An aspartate in a loop, flanked by a proline and a histidine, is the most distinctive residue of this site on the target, a nitroreductase domain-containing protein from Actinomycetota. The binder is a minibinder of 94 residues. However plausible they look, the structures and binding effects described here are all computed, and none has been measured.

Target sequence: MVGPWLKALSSSALASKSVNFADIVRSRRMSRSFSDQAVDPAVVTSCIDLATRAPSAGKSQGWHVLVLENESTQRYWDVALSPERREGFAFPLLLQAPVIVISMCDPTAYLERYSEPDKKATGLGESLEKWPAPYWTIDASFATMTFLLALQDVKLGALFFAHSNEAGLRQEFNIPDHIEILGTIAIGHEAAGPKPQGRSAKRVRRSVESVIHQKNW

Starting binder sequence: MEELLEKVERLMRRNPEIDYSKRAVGFEKALRKAKRSSPVTKSWILRKSFEIQAELIADEEEAEEALEKAKKMSDDELFEFLAEMLERMREIGR

A model of the two together, with the target as the first chain:
Amino acid sequence: MVGPWLKALSSSALASKSVNFADIVRSRRMSRSFSDQAVDPAVVTSCIDLATRAPSAGKSQGWHVLVLENESTQRYWDVALSPERREGFAFPLLLQAPVIVISMCDPTAYLERYSEPDKKATGLGESLEKWPAPYWTIDASFATMTFLLALQDVKLGALFFAHSNEAGLRQEFNIPDHIEILGTIAIGHEAAGPKPQGRSAKRVRRSVESVIHQKNW
Amino acid sequence: MEELLEKVERLMRRNPEIDYSKRAVGFEKALRKAKRSSPVTKSWILRKSFEIQAELIADEEEAEEALEKAKKMSDDELFEFLAEMLERMREIGR
């Protein structure tokens, strides 16, 4: 017979072992300092696989990534960070991240998807300008954020940042003209010691009450 | 349009630092996708691709002028123009 205290012990033990989604969200930060510890490519692939679960309008699935590992990450930096900007660069241990992922989207996936019989009546397959918002970018951002959370869950640090020299990146990595680049993700194990802060770190988070508008603005 | 082709070739030759043989790869990938796409998707790709190419080789004013001329082309005319631009880009990049 299972007594009340046995049920309480079971509940407590399960609670103490749970990985709480809120804890992953609260602990995730933009990491700017990485150790030289290698990252298993299979772990990164698994995180990308999870990120493909992110929703997209009509399941258009326009998100794409380019993955650069180890020595190949230098190709990214050689293009994206001019020699002048490397002098005095604020985050030297960012440059040693063993994985670089370029986040991209294909807007044509949305034109083709919304031209299929079940979506054709919407008219959204006729022009990207007919869309009320750029869902190809929005949906790829859902996938990108899912990817960042998946990386946090496996205890990898990541930084998502705006790329520079887009023309150079297209040239170096053979990125087709119709593909949009959202930005870059540096990935690695966080370095020991002080965690360098971005310029926005001191900015106070808004209260939830300032975000919520009940019934009207 | 032959006049716009000569203009874009001059603009490319004024930018010798650009590696046109490598630049041509992403340009060609977009044109190949456009060729096998529905008319709506083809149109979007062609105009986006020229926007990117014009902004690479020209300042803001020159790029806007070239893009306005391209708006007057049909999609078939624009495809032929961009295919020829790609070939000239490859010749310059040799």

The aspartate is target D177, and the binder meets it with helices 2 and 3. From helix 2, R23 forms a salt bridge with it, G26 makes a backbone-to-backbone hydrogen bond, and A30 rests against it. From helix 3, S49 and Q53 supply hydrogen bonds and I52 lies alongside. Further along the interface, binder W44 sits among target P107, T108, L128 and H178.

Trial 1. A30V likely makes the binder a far looser one than the starting design, according to the prediction. Binder A30, on helix 2, presents only a methyl group to target D177. With valine there, no reliable arrangement of the complex emerges, so there are no new contacts to inspect. A reasonable inference is that the helix runs too close to the target loop to admit a branched side chain. A30 stays.

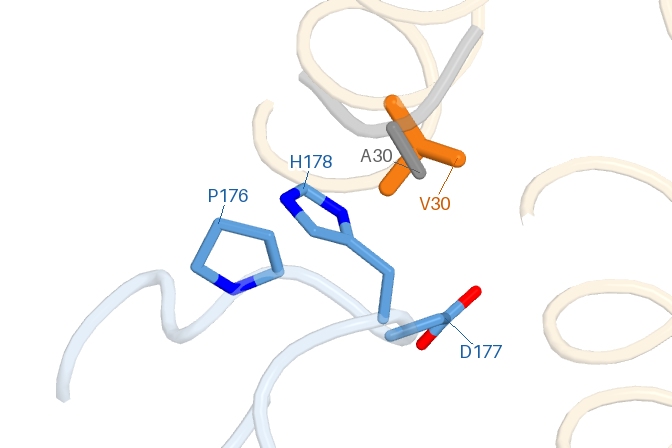
Binder substitution A30V beside target P176, D177 and H178, with the old side chain in gray, the new one in orange and target residues in blue. The close-ups each come from a single predicted structure, whose polar contacts are dashed; the text goes by what most predictions agree on, which may be fewer bonds.

Trial 2. The binder with R23L is predicted to underperform the starting design. The arginine on helix 2 pairs its positive charge with target D177, whereas leucine leans against target Q171. In this setting the nonpolar contact apparently does not repay the loss of the salt bridge, and the substitution is dropped.

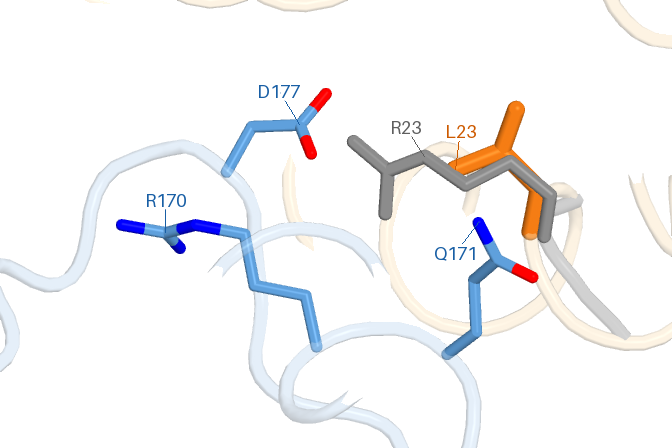
Binder substitution R23L, shown with target R170, Q171 and D177.

Trial 3. One would expect the V40Q variant to bind the target more tightly than the starting design does. Valine, on helix 3, touches target L111 and E126. Glutamine gives up L111 but stays against E126, and it hydrogen-bonds to target S115 and the backbone of G125. Elsewhere, binder R23 picks up contact with target Q171. The gain probably comes from an amide long enough to reach polar groups that valine cannot bond with. V40Q is carried forward in the best design so far.

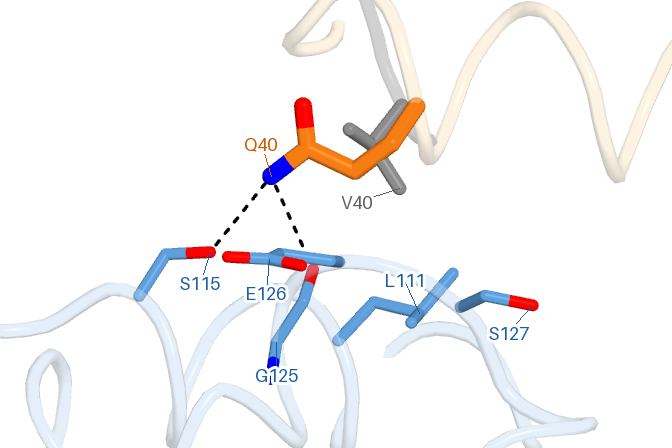
Binder substitution V40Q among target L111, S115, G125, E126 and S127.

Trial 4. With I52A, the modelled association with the target seems to deteriorate from that of the best design so far. Both side chains touch target D177 from helix 3, but with alanine other contacts lapse: binder R23 leaves target Q171, binder W44 leaves target P107, and binder G26 loses its backbone bond to D177. The bulk of isoleucine may help set how the helices lie on the target. I52 is retained.

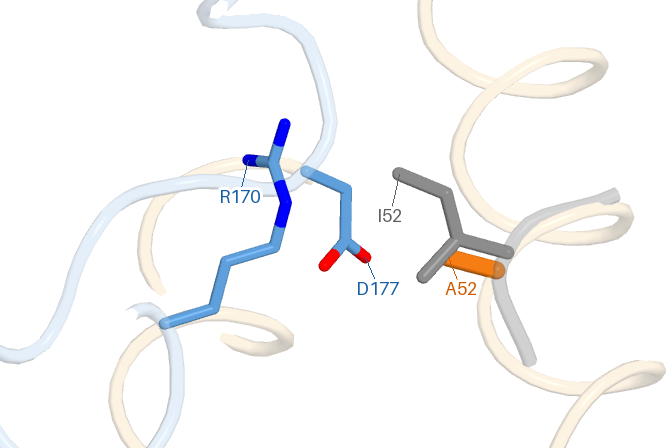
Binder substitution I52A next to target R170 and D177.

Trial 5. Were the best design so far to take on K29E, the predicted result would be no real change in binding. Lysine and glutamate both lie against target P176 from helix 2. Since reversing the charge matters so little, the contact presumably relies on the methylene groups that both side chains have. The design keeps K29.

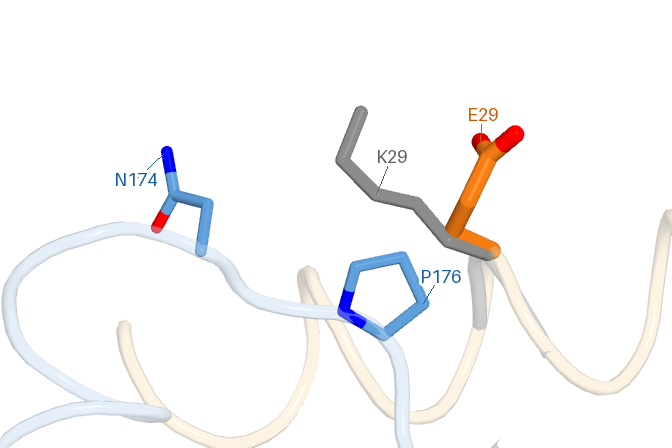
Binder substitution K29E, shown with target N174 and P176.

Trial 6. I52K likely makes for a much looser binder, as modelled, than the best design so far. Isoleucine rests on target D177, and a lysine might in principle pair with that acid, but the variant cannot be placed on the target with any certainty. Target R170 is also nearby and could repel it. Taken with the alanine result, this suggests that the position needs nonpolar bulk. The lysine is not adopted.

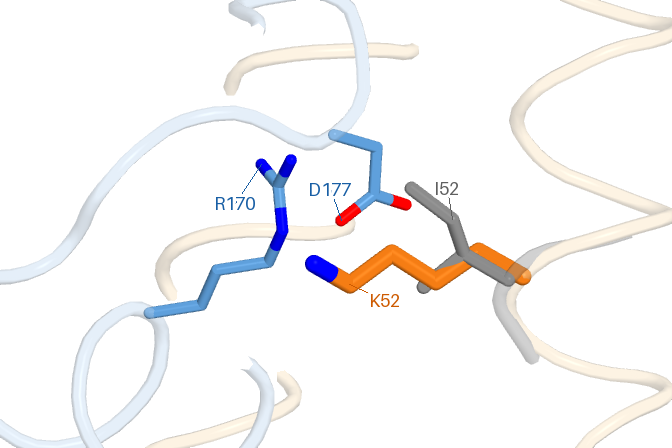
Binder substitution I52K, laid onto the earlier design's pose, with target R170 and D177.

Trial 7. The binder with K48L is computed to fall far short of the best design so far. The lysine, on helix 3, only grazes target D177, and leucine makes similarly faint contact with D177 and H178. These contacts do not explain so large a loss. A positive charge near the aspartate may help at a distance, though that is conjecture. K48 stays.

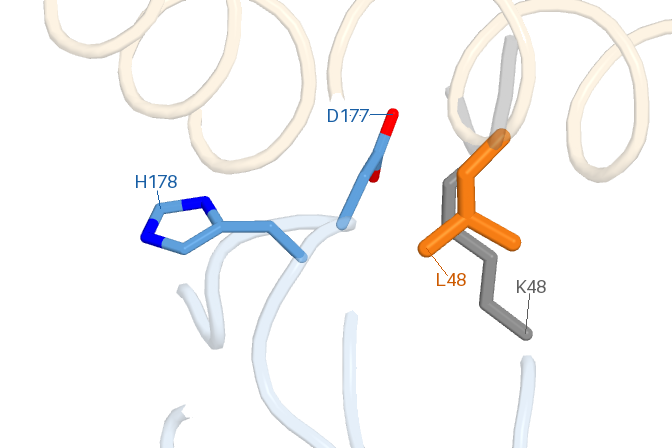
Binder substitution K48L near target D177 and H178.

Trial 8. One would expect the T41M variant to bind more weakly than the best design so far. Threonine, on helix 3, sits against target T108, while the longer methionine reaches to target L111 and E112 instead. It seems that a compact side chain fitted to T108 is worth more than a flexible, nonpolar one extended toward a glutamate. The substitution is set aside.

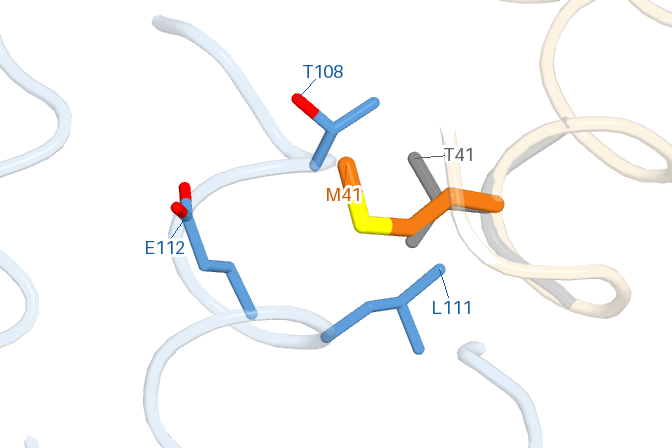
Binder substitution T41M, shown with target T108, L111 and E112.

Trial 9. With A30L, the predicted association seems to deteriorate sharply relative to the best design so far. Leucine keeps alanine's contact with target D177 and adds H178, and binder D19 gains a backbone hydrogen bond to target Q171. However, binder G26 loses its bond to D177, and binder K29 and K33 come away from target P176 and H178, respectively. The larger side chain appears to wedge helix 2 off the loop, which agrees with the valine result. Alanine remains.

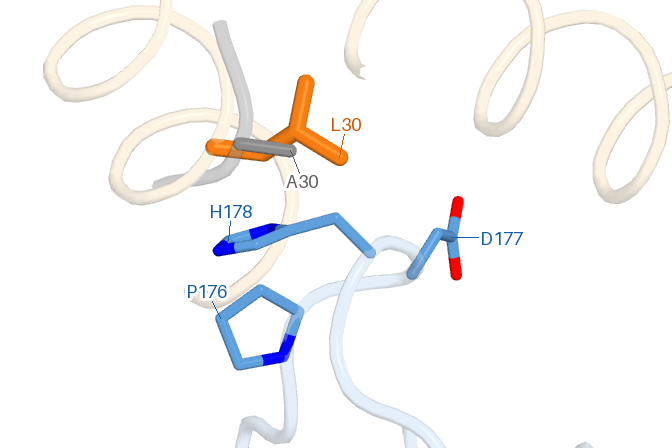
Binder substitution A30L against target P176, D177 and H178.

Trial 10. Were the best design so far to take on K22Y, the result would be a large loss of predicted binding. Lysine, on helix 2, touches target Q171. Tyrosine spreads over target Q171, E172 and N174 and hydrogen-bonds to the E172 backbone, while binder K33 gains a salt bridge with target D106 and a hydrogen bond to target T108. In exchange, binder G26 and A30 lose their hold on D177, and binder Q40 loses its bond to target S115. The ring may shift the whole binder, trading well-placed contacts for poorer ones. K22 is kept.

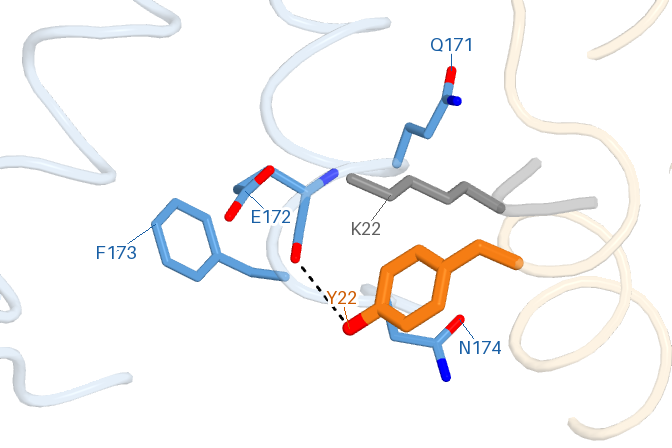
Binder substitution K22Y alongside target Q171, E172, F173 and N174.

Trial 11. R23T likely leaves the modelled binder neither tighter nor looser than the best design so far. In that design, the arginine touches target A167 and Q171 and hydrogen-bonds to Q171, without the salt bridge to D177 seen at the start. Threonine preserves both the contact and the hydrogen bond with Q171, which may be why the length and charge are not missed. R23 stays in place.

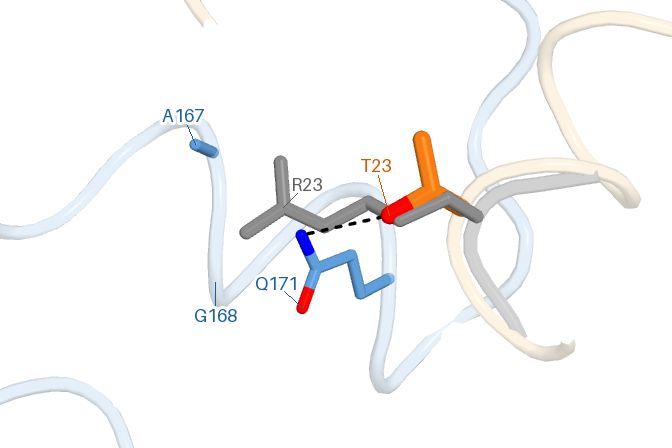
Binder substitution R23T, shown with target A167, G168 and Q171.

Trial 12. The binder with K33Y is predicted to underperform the best design so far by a wide margin. This lysine on helix 2 forms a salt bridge with target E112 and lies along target H178. The tyrosine variant yields no trustworthy model of the complex. Losing the charge pair and crowding the histidine with a rigid ring are both possible causes, and this trial cannot separate them. The lysine is retained.

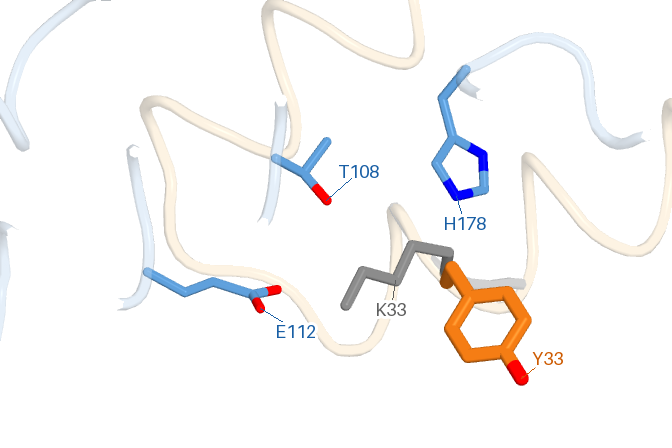
Binder substitution K33Y, laid onto the earlier design's pose, with target T108, E112 and H178.

Trial 13. One would expect the Q53E variant to hold the target more weakly than the best design so far. Glutamine, on helix 3, hydrogen-bonds to target D177. Glutamate has nearly the same shape but puts a negative charge beside that acid. Binder S49 and G26 also lose their hydrogen bonds to D177, and binder A30 loses contact with it, so repulsion probably unsettles the whole cradle around the aspartate. Q53 stays.

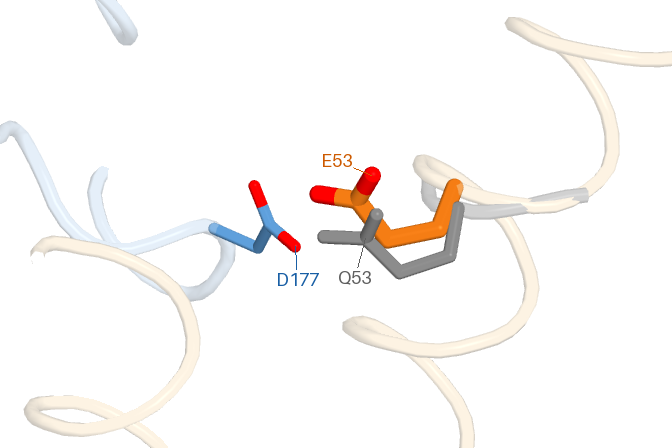
Binder substitution Q53E next to target D177.

Trial 14. With K35E, the computed association seems to improve on that of the best design so far. The position is on helix 2, but neither lysine nor glutamate makes a lasting contact with the target, so the interface contacts offer no explanation. This stretch of the binder is rich in lysine and arginine, and an acid might steady the helix by easing repulsion among them. K35E joins V40Q in the best design so far.

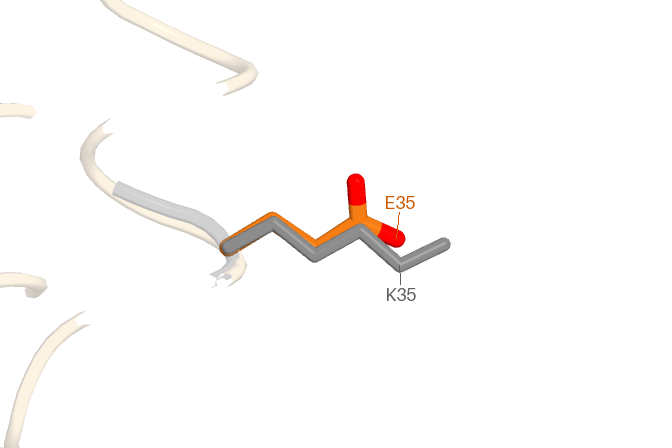
Binder substitution K35E, with no target residue close enough to be drawn.

Trial 15. Were the best design so far to take on A30S, predicted binding would be about the same. Serine keeps alanine's contact with target D177 and adds hydrogen bonds to the backbone of D177 and H178, as well as to the H178 side chain. Meanwhile, the backbone bond from binder G26 to D177 disappears. Serine is apparently small enough to fit where valine and leucine are not, with gains and losses that roughly cancel. The design keeps A30.

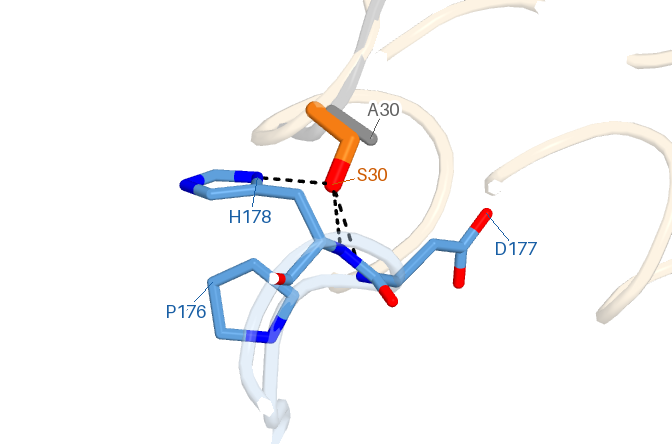
Binder substitution A30S, shown with target P176, D177 and H178.

Trial 16. R23A likely gives a tighter binder, by prediction, than the best design so far. At this stage the arginine merely rests against target Q171, and alanine does the same, so the contacts alone do not account for the gain. Alanine favors a helix and has no long side chain to immobilize on binding, which may help once arginine has no polar partner. The leucine trial differs in that it introduces more bulk and removes a salt bridge present in the starting design. R23A is carried forward with V40Q and K35E.

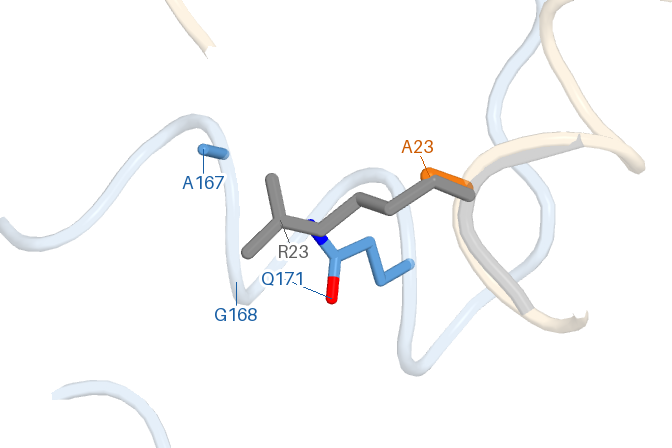
Binder substitution R23A near target A167, G168 and Q171.

Trial 17. The binder with Q40T is expected to underperform the best design so far. Glutamine hydrogen-bonds to target S115 and the G125 backbone, whereas threonine only touches target L111 and E126, just as the original valine does. Polarity alone therefore seems insufficient, and the polar group needs a side chain long enough to deliver it. Q40 is retained.

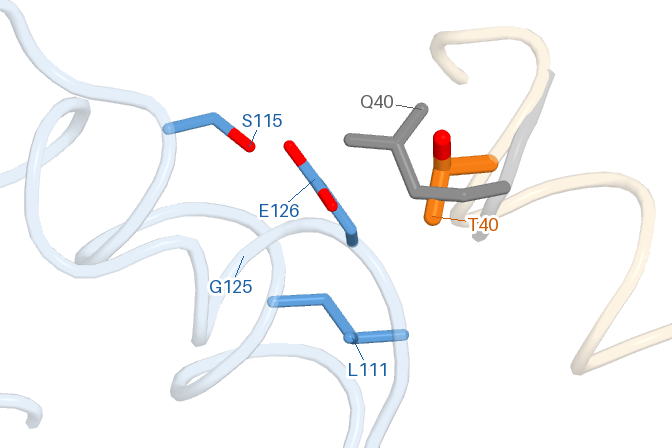
Binder substitution Q40T among target L111, S115, G125 and E126.

The best design overall is the one from trial 16, carrying R23A, K35E and V40Q. It is predicted to bind far better than the starting design, and its interface is modelled with confidence.

Final binder sequence: MEELLEKVERLMRRNPEIDYSKAAVGFEKALRKAERSSPQTKSWILRKSFEIQAELIADEEEAEEALEKAKKMSDDELFEFLAEMLERMREIGR

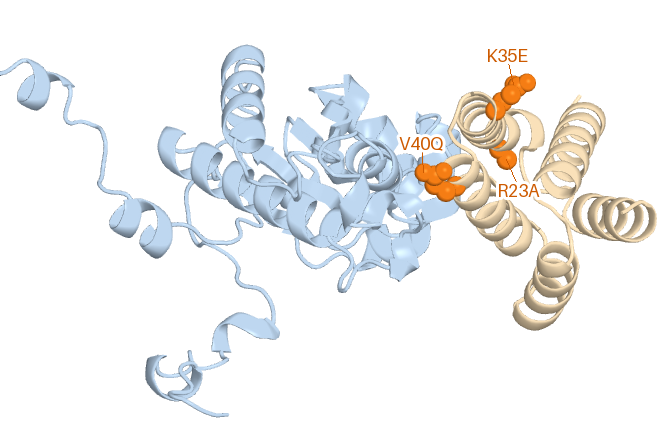
The whole final complex, with the target in pale blue, the binder in pale orange and the side chains changed by R23A, K35E and V40Q as orange spheres.

The predictions favor a binder that encloses target D177 closely. On the binder, that means neutral hydrogen-bonding side chains at S49 and Q53, nonpolar bulk at I52, the backbone of G26 near the loop, and a residue as small as alanine or serine at position 30. Next to this core, they favor a compact threonine at 41 against target T108, a lysine at 33 that can pair with target E112, and a glutamine at 40 that reaches target S115 and G125. Binder W44 and I45 cover the surface around target T108 and H178, though no trial varies them.

At the margins of the binder, the predictions prefer lysine to tyrosine at 22 and to leucine at 48, and they accept either charge at 29. They favor alanine at 23 once the salt bridge there is gone, and glutamate at 35, away from the target. The changes to avoid are added bulk at 30, an acid at 53, a small or charged residue at 52, a short one at 40, methionine at 41, and tyrosine at 22 or 33. Extra contacts are no guarantee of better predicted binding, especially when they come at the cost of the fit around the target loop from P176 to H178.